Nanobody variants against a DUF2845 domain-containing protein

The target was a small protein containing a DUF2845 domain. The nanobody's site lay mainly on its beta strands, where hydrophobic side chains sat among charged ones. Every structure here was computed, and every verdict on binding came from a prediction of the interface rather than a measurement.

Target sequence: MNLRALLCLPLLLALGNAQASSTLRCNSNLISLDDTTNEVLDKCGEPISRTDLGFKEVVDEYYRRNEVRVEEWVYGPRNGMYQFLRFEGNRLRNIDSKRGN

Starting nanobody: QVQLQESGGGLVQPGGSLRLSCAASGFTIGDKNMSWVRQAPGEGREWVSYILSGDGSLYYARSVKGRFTIARDNVKNTLYLLMDSLKSDDTAVYYCARGDNHILAPAYFDHWGQGTQVTVSS

Predicted starting complex, target first:
Amino acid sequence: MNLRALLCLPLLLALGNAQASSTLRCNSNLISLDDTTNEVLDKCGEPISRTDLGFKEVVDEYYRRNEVRVEEWVYGPRNGMYQFLRFEGNRLRNIDSKRGN
Amino acid sequence: QVQLQESGGGLVQPGGSLRLSCAASGFTIGDKNMSWVRQAPGEGREWVSYILSGDGSLYYARSVKGRFTIARDNVKNTLYLLMDSLKSDDTAVYYCARGDNHILAPAYFDHWGQGTQVTVSS
Repeated sequence: MNLRALLCLPLLLALGNAQASSTLRCNSNLISLDDTTNEVLDKCGEPISRTDLGFKEVVDEYYRRNEVRVEEWVYGPRNGMYQFLRFEGNRLRNIDSKRGN
Repeated sequence: QVQLQESGGGLVQPGGSLRLSCAASGFTIGDKNMSWVRQAPGEGREWVSYILSGDGSLYYARSVKGRFTIARDNVKNTLYLLMDSLKSDDTAVYYCARGDNHILAPAYFDHWGQGTQVTVSS
């Protein structure tokens, strides 16, 4: 057994303390980061709430300032847990879960 | 203990400018998502701007597009809101708030300052 690989696993477990997920299962479907809003709707259905969070400023490779829309969708509760999906430019950028209350 | 203290509010004419400051203590301001939220008389709280921990991505409400700038000074442990081209609709108490690292919705802000009044009147 490679002990160096085991020691690297504790560092990966430290990264596993992060709150965000790269995928979410809903119904019989799996969504992942970079999915579009329509893909998420098709796979997970309507969220319980949608919040317009305005826009994010981005700088392109020519140093021009551009903007993308930002939305947050909430799914749940499921066993007291809520799922928060952030979309930037109609692409899923963040999935996070949090207990209600 | 975590504390947020806003300053820099005041009375200004339409088209004027103000800079709000939010001094943070009890945590390193760059480690948390930080936000400005405002509340006009008799209205609910309206999210204004957000800066992410780490890479410092900037988010703005549509109502302040092109007029307000959020900035963070990690050396002074201070958050700023630079307000230009102020309108009467900007009249509100402005709050500094500390957010969850992954959730932008104001319902999940865990610490709030006391607020500073901005009044825009002709």

In the starting model, binder Leu58 and Tyr60 made backbone-to-backbone hydrogen bonds with target Glu57 and Phe55, respectively, while CDR3 lay across target Leu53, Phe84, Arg86 and Lys98. Each trial was made from, and compared with, the working design, meaning the best variant up to that point.

The first trial was S53R in CDR2, where the serine had no consistent contact with the target. The modelled interface stayed about the same, and the swap was dropped. Arginine found no lasting partner either, so its extra reach and charge apparently went unused.

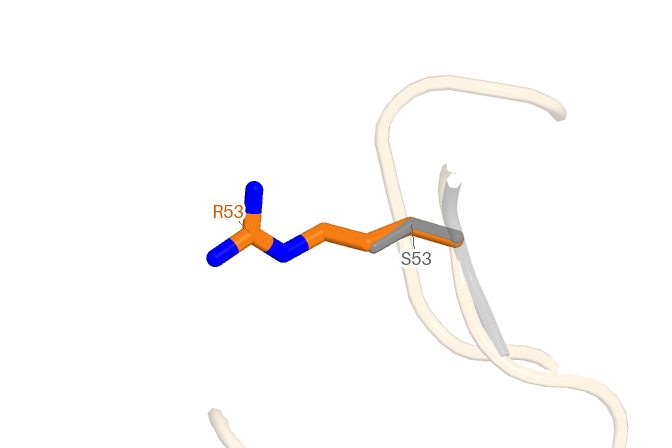
S53R, with the old binder overlaid on the new pose, the old side chain gray and the new one orange; target residues, blue in close-ups, were too distant to draw. Only one of the repeated predictions is pictured each time, with dashes for its possible hydrogen bonds; only those that persist from model to model count as bonds in the text.

Trial 2 paired I103P and A105S in CDR3. The isoleucine had rested against target Phe84 and Lys98, and the alanine had grazed target Glu72. The modelled interface neither improved nor deteriorated appreciably, so neither swap was kept. Proline only brushed target Glu72 and Lys98, and serine stayed at the fringe of Glu72. A new salt bridge from binder Arg62 to target Glu67 may have offset the lost packing.

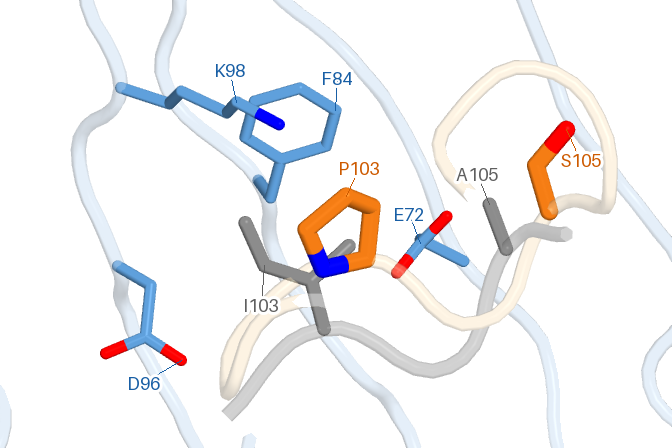
I103P and A105S beside target Glu72, Phe84, Asp96 and Lys98.

Trial 3, G30S, changed a CDR1 glycine that did not engage the target. It made no real difference to the modelled interface, and glycine stayed. The serine likewise had nothing on the target within reach of its hydroxyl.

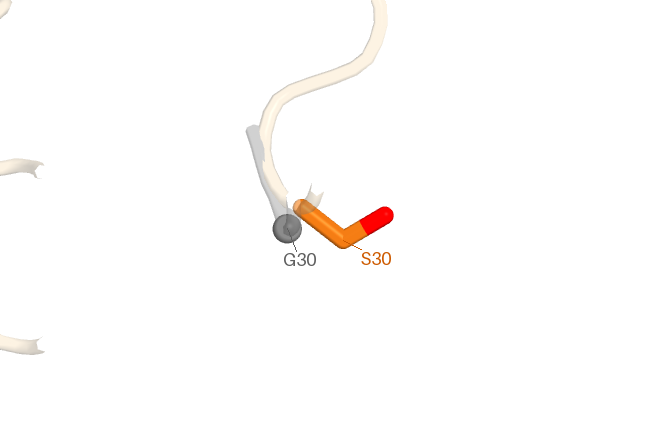
G30S, with no target residue near enough to draw.

In trial 4, Y108W enlarged a CDR3 aromatic that lay against target Phe84 and Lys98. The modelled interface held level, and tyrosine was retained. Tryptophan kept those partners and added target Tyr82, while binder Ala105 gained a backbone hydrogen bond to target Glu72. However, the bond between binder Leu58 and target Glu57 disappeared, so gains and losses may have cancelled.

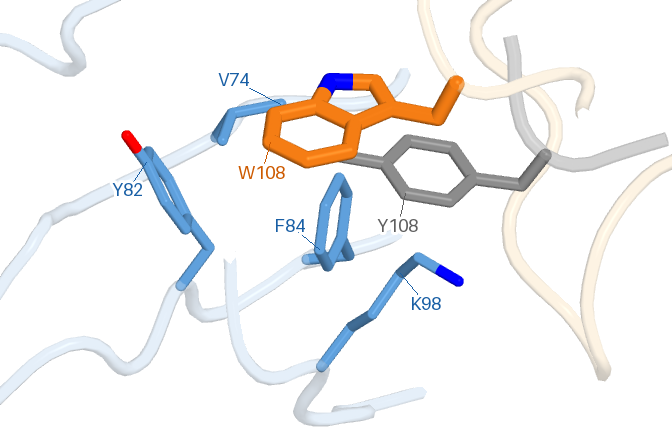
Y108W among target Val74, Tyr82, Phe84 and Lys98.

Trial 5 reversed a CDR3 charge with D100R, where the aspartate had only skimmed target Lys98. The modelled interface was essentially unchanged, and the swap was set aside. Arginine made no steady contact, and binder Ile103 came away from target Lys98. The aspartate was probably contributing little in this design.

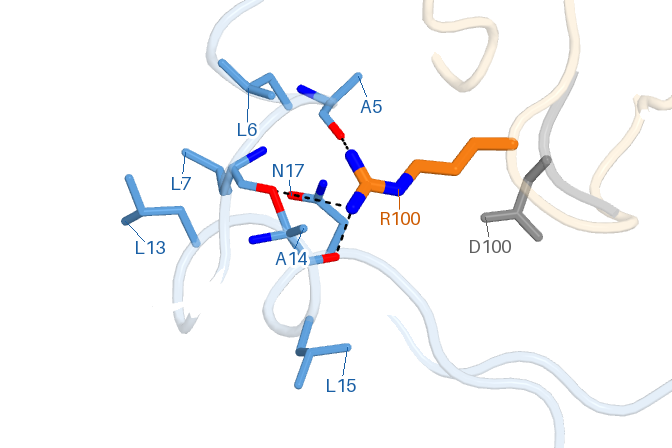
D100R, with the old binder overlaid on the new pose, near target residues including Leu6, Leu13, Leu15 and Asn17.

Trial 6 was L104E, replacing a CDR3 leucine that leaned on target Leu53 and Arg86. The modelled interface came out much as before, and the working design stood. Glutamate had no stable partner, and binder Ile103 lost its packing against target Phe84 and Lys98. The contacts did not explain why these losses cost so little.

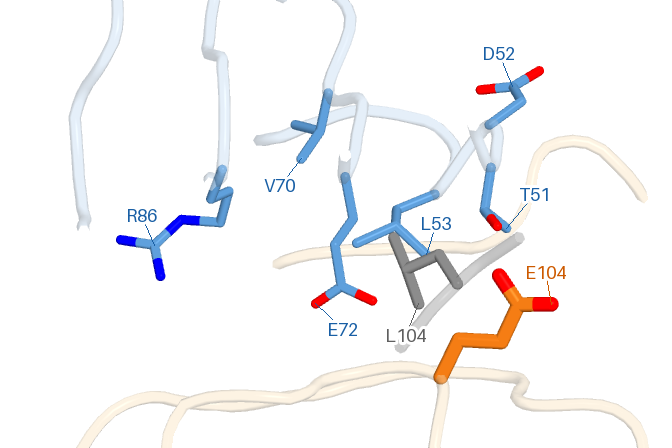
L104E with target Leu53, Val70, Glu72 and Arg86.

Trial 7 combined N101G and L104M in CDR3. The asparagine had no regular target contact, while the leucine lay against target Leu53 and Arg86. The modelled interface improved, and both swaps entered the working design. Methionine kept the leucine's partners and added a backbone hydrogen bond to target Glu72. Glycine only brushed target Ala18 and Asp96, but its neighbours engaged: binder Asp100 hydrogen-bonded to the backbone of target Ala18, and the backbone of binder His102 to target Arg86 and Asp96. Glycine's conformational freedom may have let the loop settle, though this trial could not divide the credit between the swaps.

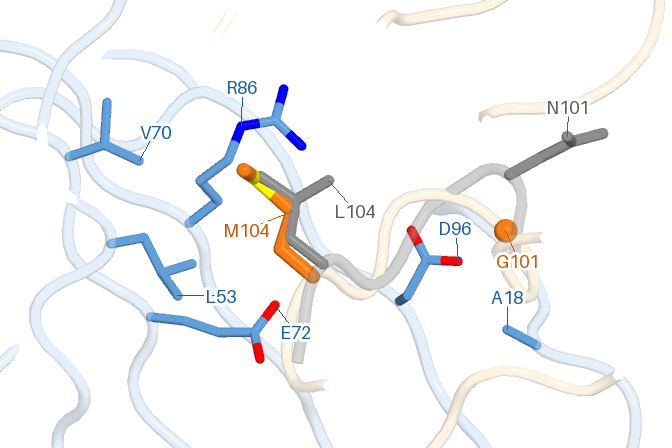
N101G and L104M with target Ala18, Leu53, Glu72, Arg86 and Asp96.

Next, in trial 8, A105L replaced a CDR3 alanine whose backbone now hydrogen-bonded to target Glu72. This improved the modelled interface and was carried forward. Leucine nestled against target Thr51, Glu72 and Phe84, and binder Lys65 picked up packing with target Glu67. The larger nonpolar side chain probably covered a stretch of the sheet that a methyl group could not reach.

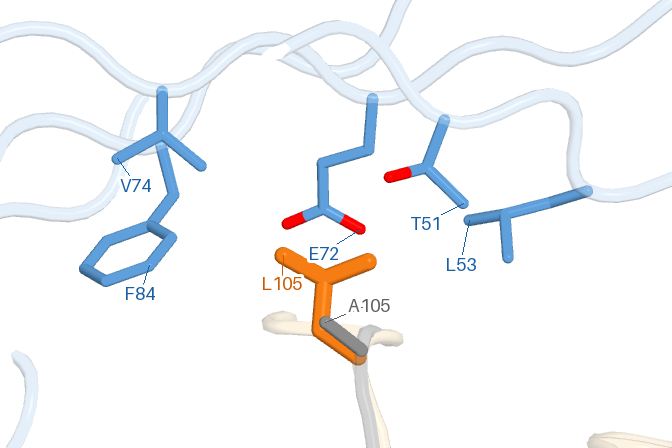
A105L beside target Thr51, Leu53, Glu72, Val74 and Phe84.

Trial 9 made the CDR2 swap L52E, at a leucine with no persistent target contact. With it the modelled interface improved, and glutamate joined the working design. It formed a salt bridge with target Arg86, which lost its hydrogen bond to the backbone of binder His102, and binder Leu105 now reached target Leu53 too. The new charge pair seemingly outweighed any repulsion from nearby target Glu88.

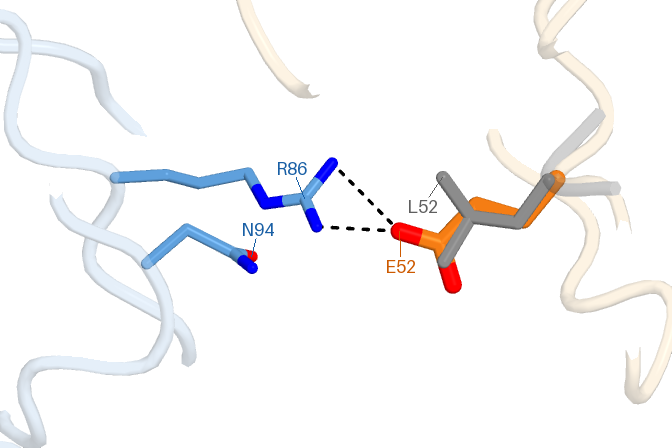
L52E with target Arg86 and Asn94.

Trial 10 was M104Y. The CDR3 methionine had lain against target Leu53 and Arg86, with its backbone bonded to target Glu72. The modelled interface deteriorated sharply, so methionine stayed. Tyrosine preserved those contacts, and binder Leu105 even gained a backbone bond to Glu72. Yet binder Tyr59, Leu105 and Tyr108 lost packing with target Glu88, Leu53 and Lys98, respectively. The rigid, bulky ring may have fitted only by shifting the rest of the binder.

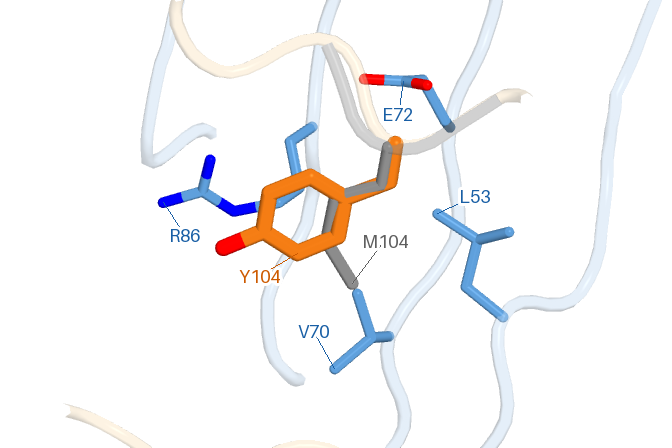
M104Y among target Leu53, Val70, Glu72 and Arg86.

In trial 11, L105A put alanine back where the CDR3 leucine touched target Thr51, Leu53, Glu72 and Phe84. The modelled interface deteriorated, and leucine was kept. Alanine offered only a backbone hydrogen bond to Glu72, supporting the idea that side-chain coverage was what mattered here.

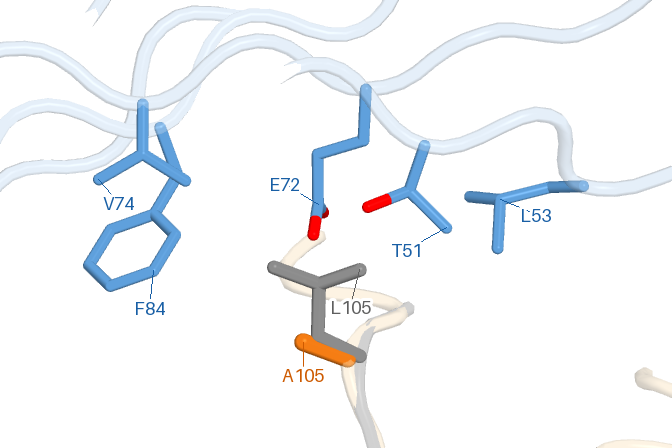
L105A beside target Thr51, Leu53, Glu72, Val74 and Phe84.

Trial 12, E52D, shortened the CDR2 acid that paired with target Arg86 and sat near target Glu88. The modelled interface scarcely changed, and glutamate remained. Aspartate made no steady contact, so the salt bridge alone could not account for the earlier gain. A looser attraction to Arg86, or simply replacing leucine with something polar, would fit both results.

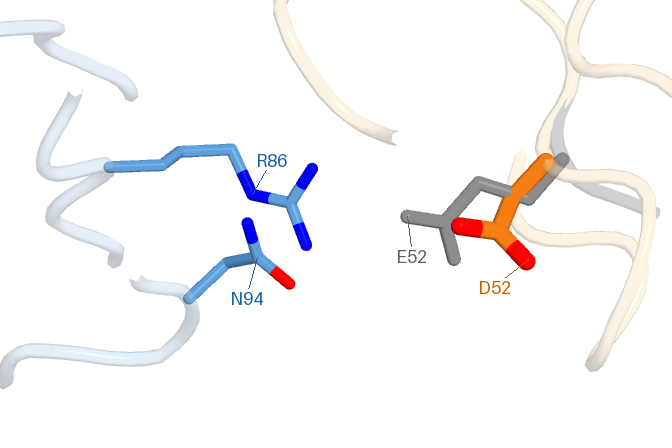
E52D with target Arg86 and Asn94.

Trial 13 was M104E, at the methionine contacting target Leu53, Arg86 and, through its backbone, Glu72. A large deterioration of the modelled interface followed, and the swap was discarded. The binder could not be placed reliably, leaving no new contacts to interpret. An acid may be unwelcome between hydrophobic Leu53 and acidic Glu72. Because glutamate had been tolerated here in the starting design, any such penalty depended on context, perhaps arising once the loop was more closely seated.

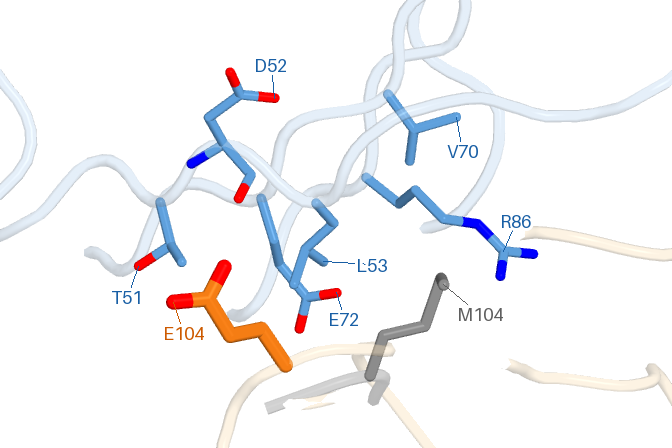
M104E overlaid on the earlier design's pose, with target Leu53, Val70, Glu72 and Arg86.

Trial 14 turned to CDR2 with Y59D. The tyrosine had rested against target Lys56, Val70 and Glu88 and hydrogen-bonded to Glu88. The modelled interface deteriorated severely, leaving the working design as it was. No trustworthy pose emerged, but the likely causes were loss of the ring's packing and a negative charge where Glu88 had had a hydrogen-bond donor.

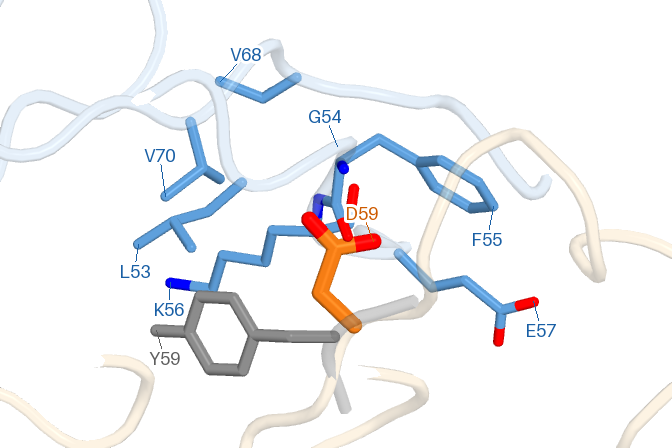
Y59D overlaid on the earlier design's pose, with target Leu53, Phe55, Lys56, Glu57 and Val70.

Trial 15 joined L58K in CDR2 with G101N in CDR3. The leucine had paired its backbone with that of target Glu57, and the glycine had lightly touched target Ala18 and Asp96. Together the swaps made the modelled interface deteriorate, and neither was adopted. Lysine kept the backbone bond, and asparagine settled against Ala18. Binder Asp100, however, lost its hydrogen bond and packing with Ala18 and the salt bridge it had by then formed with target Lys98. That pointed toward the CDR3 swap without isolating it.

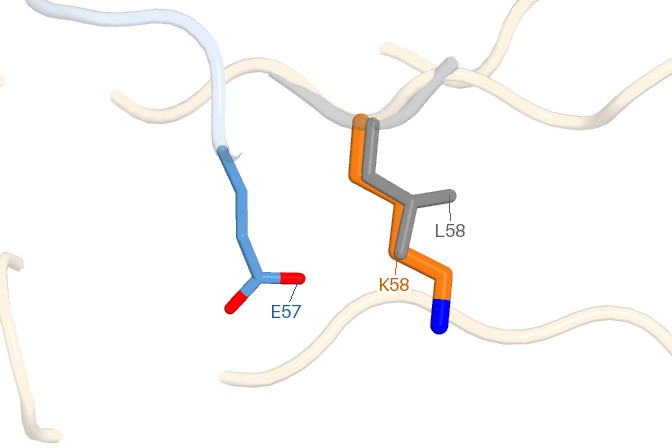
L58K beside target Glu57.

In trial 16, L58F placed an aromatic ring at the same CDR2 position, whose backbone was bonded to target Glu57. The modelled interface deteriorated greatly, and leucine stayed. Phenylalanine lay against Glu57, but the backbone bond was gone. Binder Tyr59 lost packing with target Glu88, binder Arg62 moved from target Gly54 to Phe55, and binder Tyr60 gained a hydrogen bond to target Glu67. Since Y108W had lost the same backbone bond without harm, this wider rearrangement was the likelier cause.

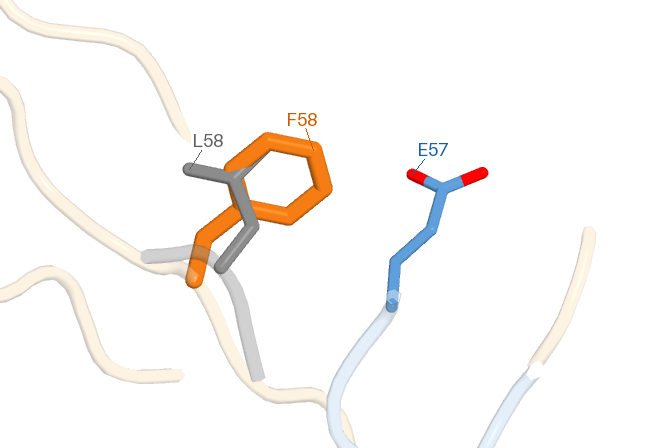
L58F beside target Glu57.

Trial 17 was G101N alone, at the CDR3 glycine that skimmed target Ala18 and Asp96. The modelled interface deteriorated, and glycine was retained. Asparagine made only glancing contact with target Asp96 and Lys98. Binder His102 regained its backbone bond to target Arg86, but binder Asp100 again lost its hold on target Ala18 and Lys98. Glycine therefore seemed to help by letting its neighbour reach the target, and its loss could explain trial 15 without any harm from the lysine.

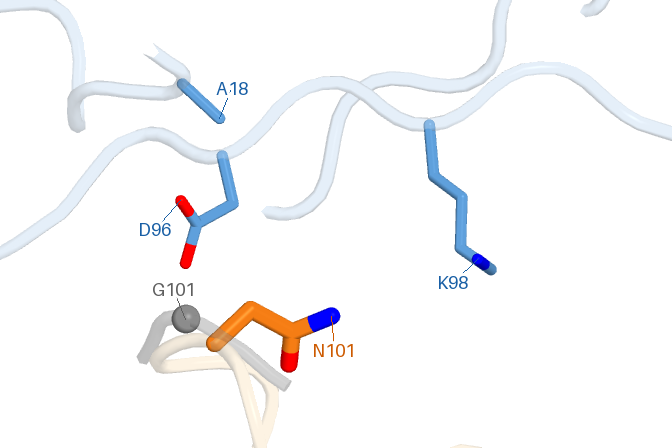
G101N with target Ala18, Asp96 and Lys98.

The best design overall was the one from trial 9, carrying L52E, N101G, L104M and A105L. Its modelled interface was greatly improved over the start and was predicted with confidence.

Final nanobody: QVQLQESGGGLVQPGGSLRLSCAASGFTIGDKNMSWVRQAPGEGREWVSYIESGDGSLYYARSVKGRFTIARDNVKNTLYLLMDSLKSDDTAVYYCARGDGHIMLPAYFDHWGQGTQVTVSS

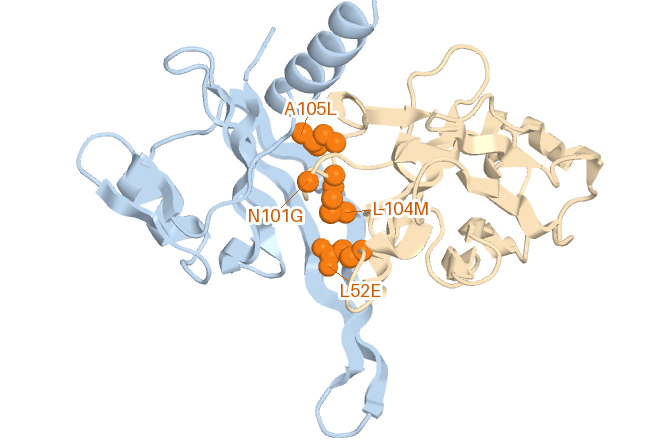
The whole final complex, with the target pale blue, the binder pale orange and side chains that differ from the start as orange spheres.

For this target, the predictions favored a binder that paired its backbone with the target strand at Phe55 and Glu57, using Tyr60 and Leu58, with Tyr59 between them reaching target Lys56, Val70 and Glu88. Framework Trp47 and Lys65 also contacted the target, though neither was varied. At binder position 52, near target Arg86, they favored an acid over leucine, with glutamate and aspartate about equal.

In CDR3 they favored glycine at 101, apparently freeing binder Asp100 to meet target Ala18 and Lys98, and leucine at 105 to cover the patch around target Thr51, Leu53 and Phe84. A flexible, nonpolar methionine suited 104, although it was never compared with leucine in isolation. The binder residues to avoid in the final setting were tyrosine or glutamate at 104, aspartate at 59, phenylalanine at 58 and, less severely, asparagine at 101 and alanine at 105. Swaps at binder positions 30 and 53, out of the target's reach, brought no predicted gain.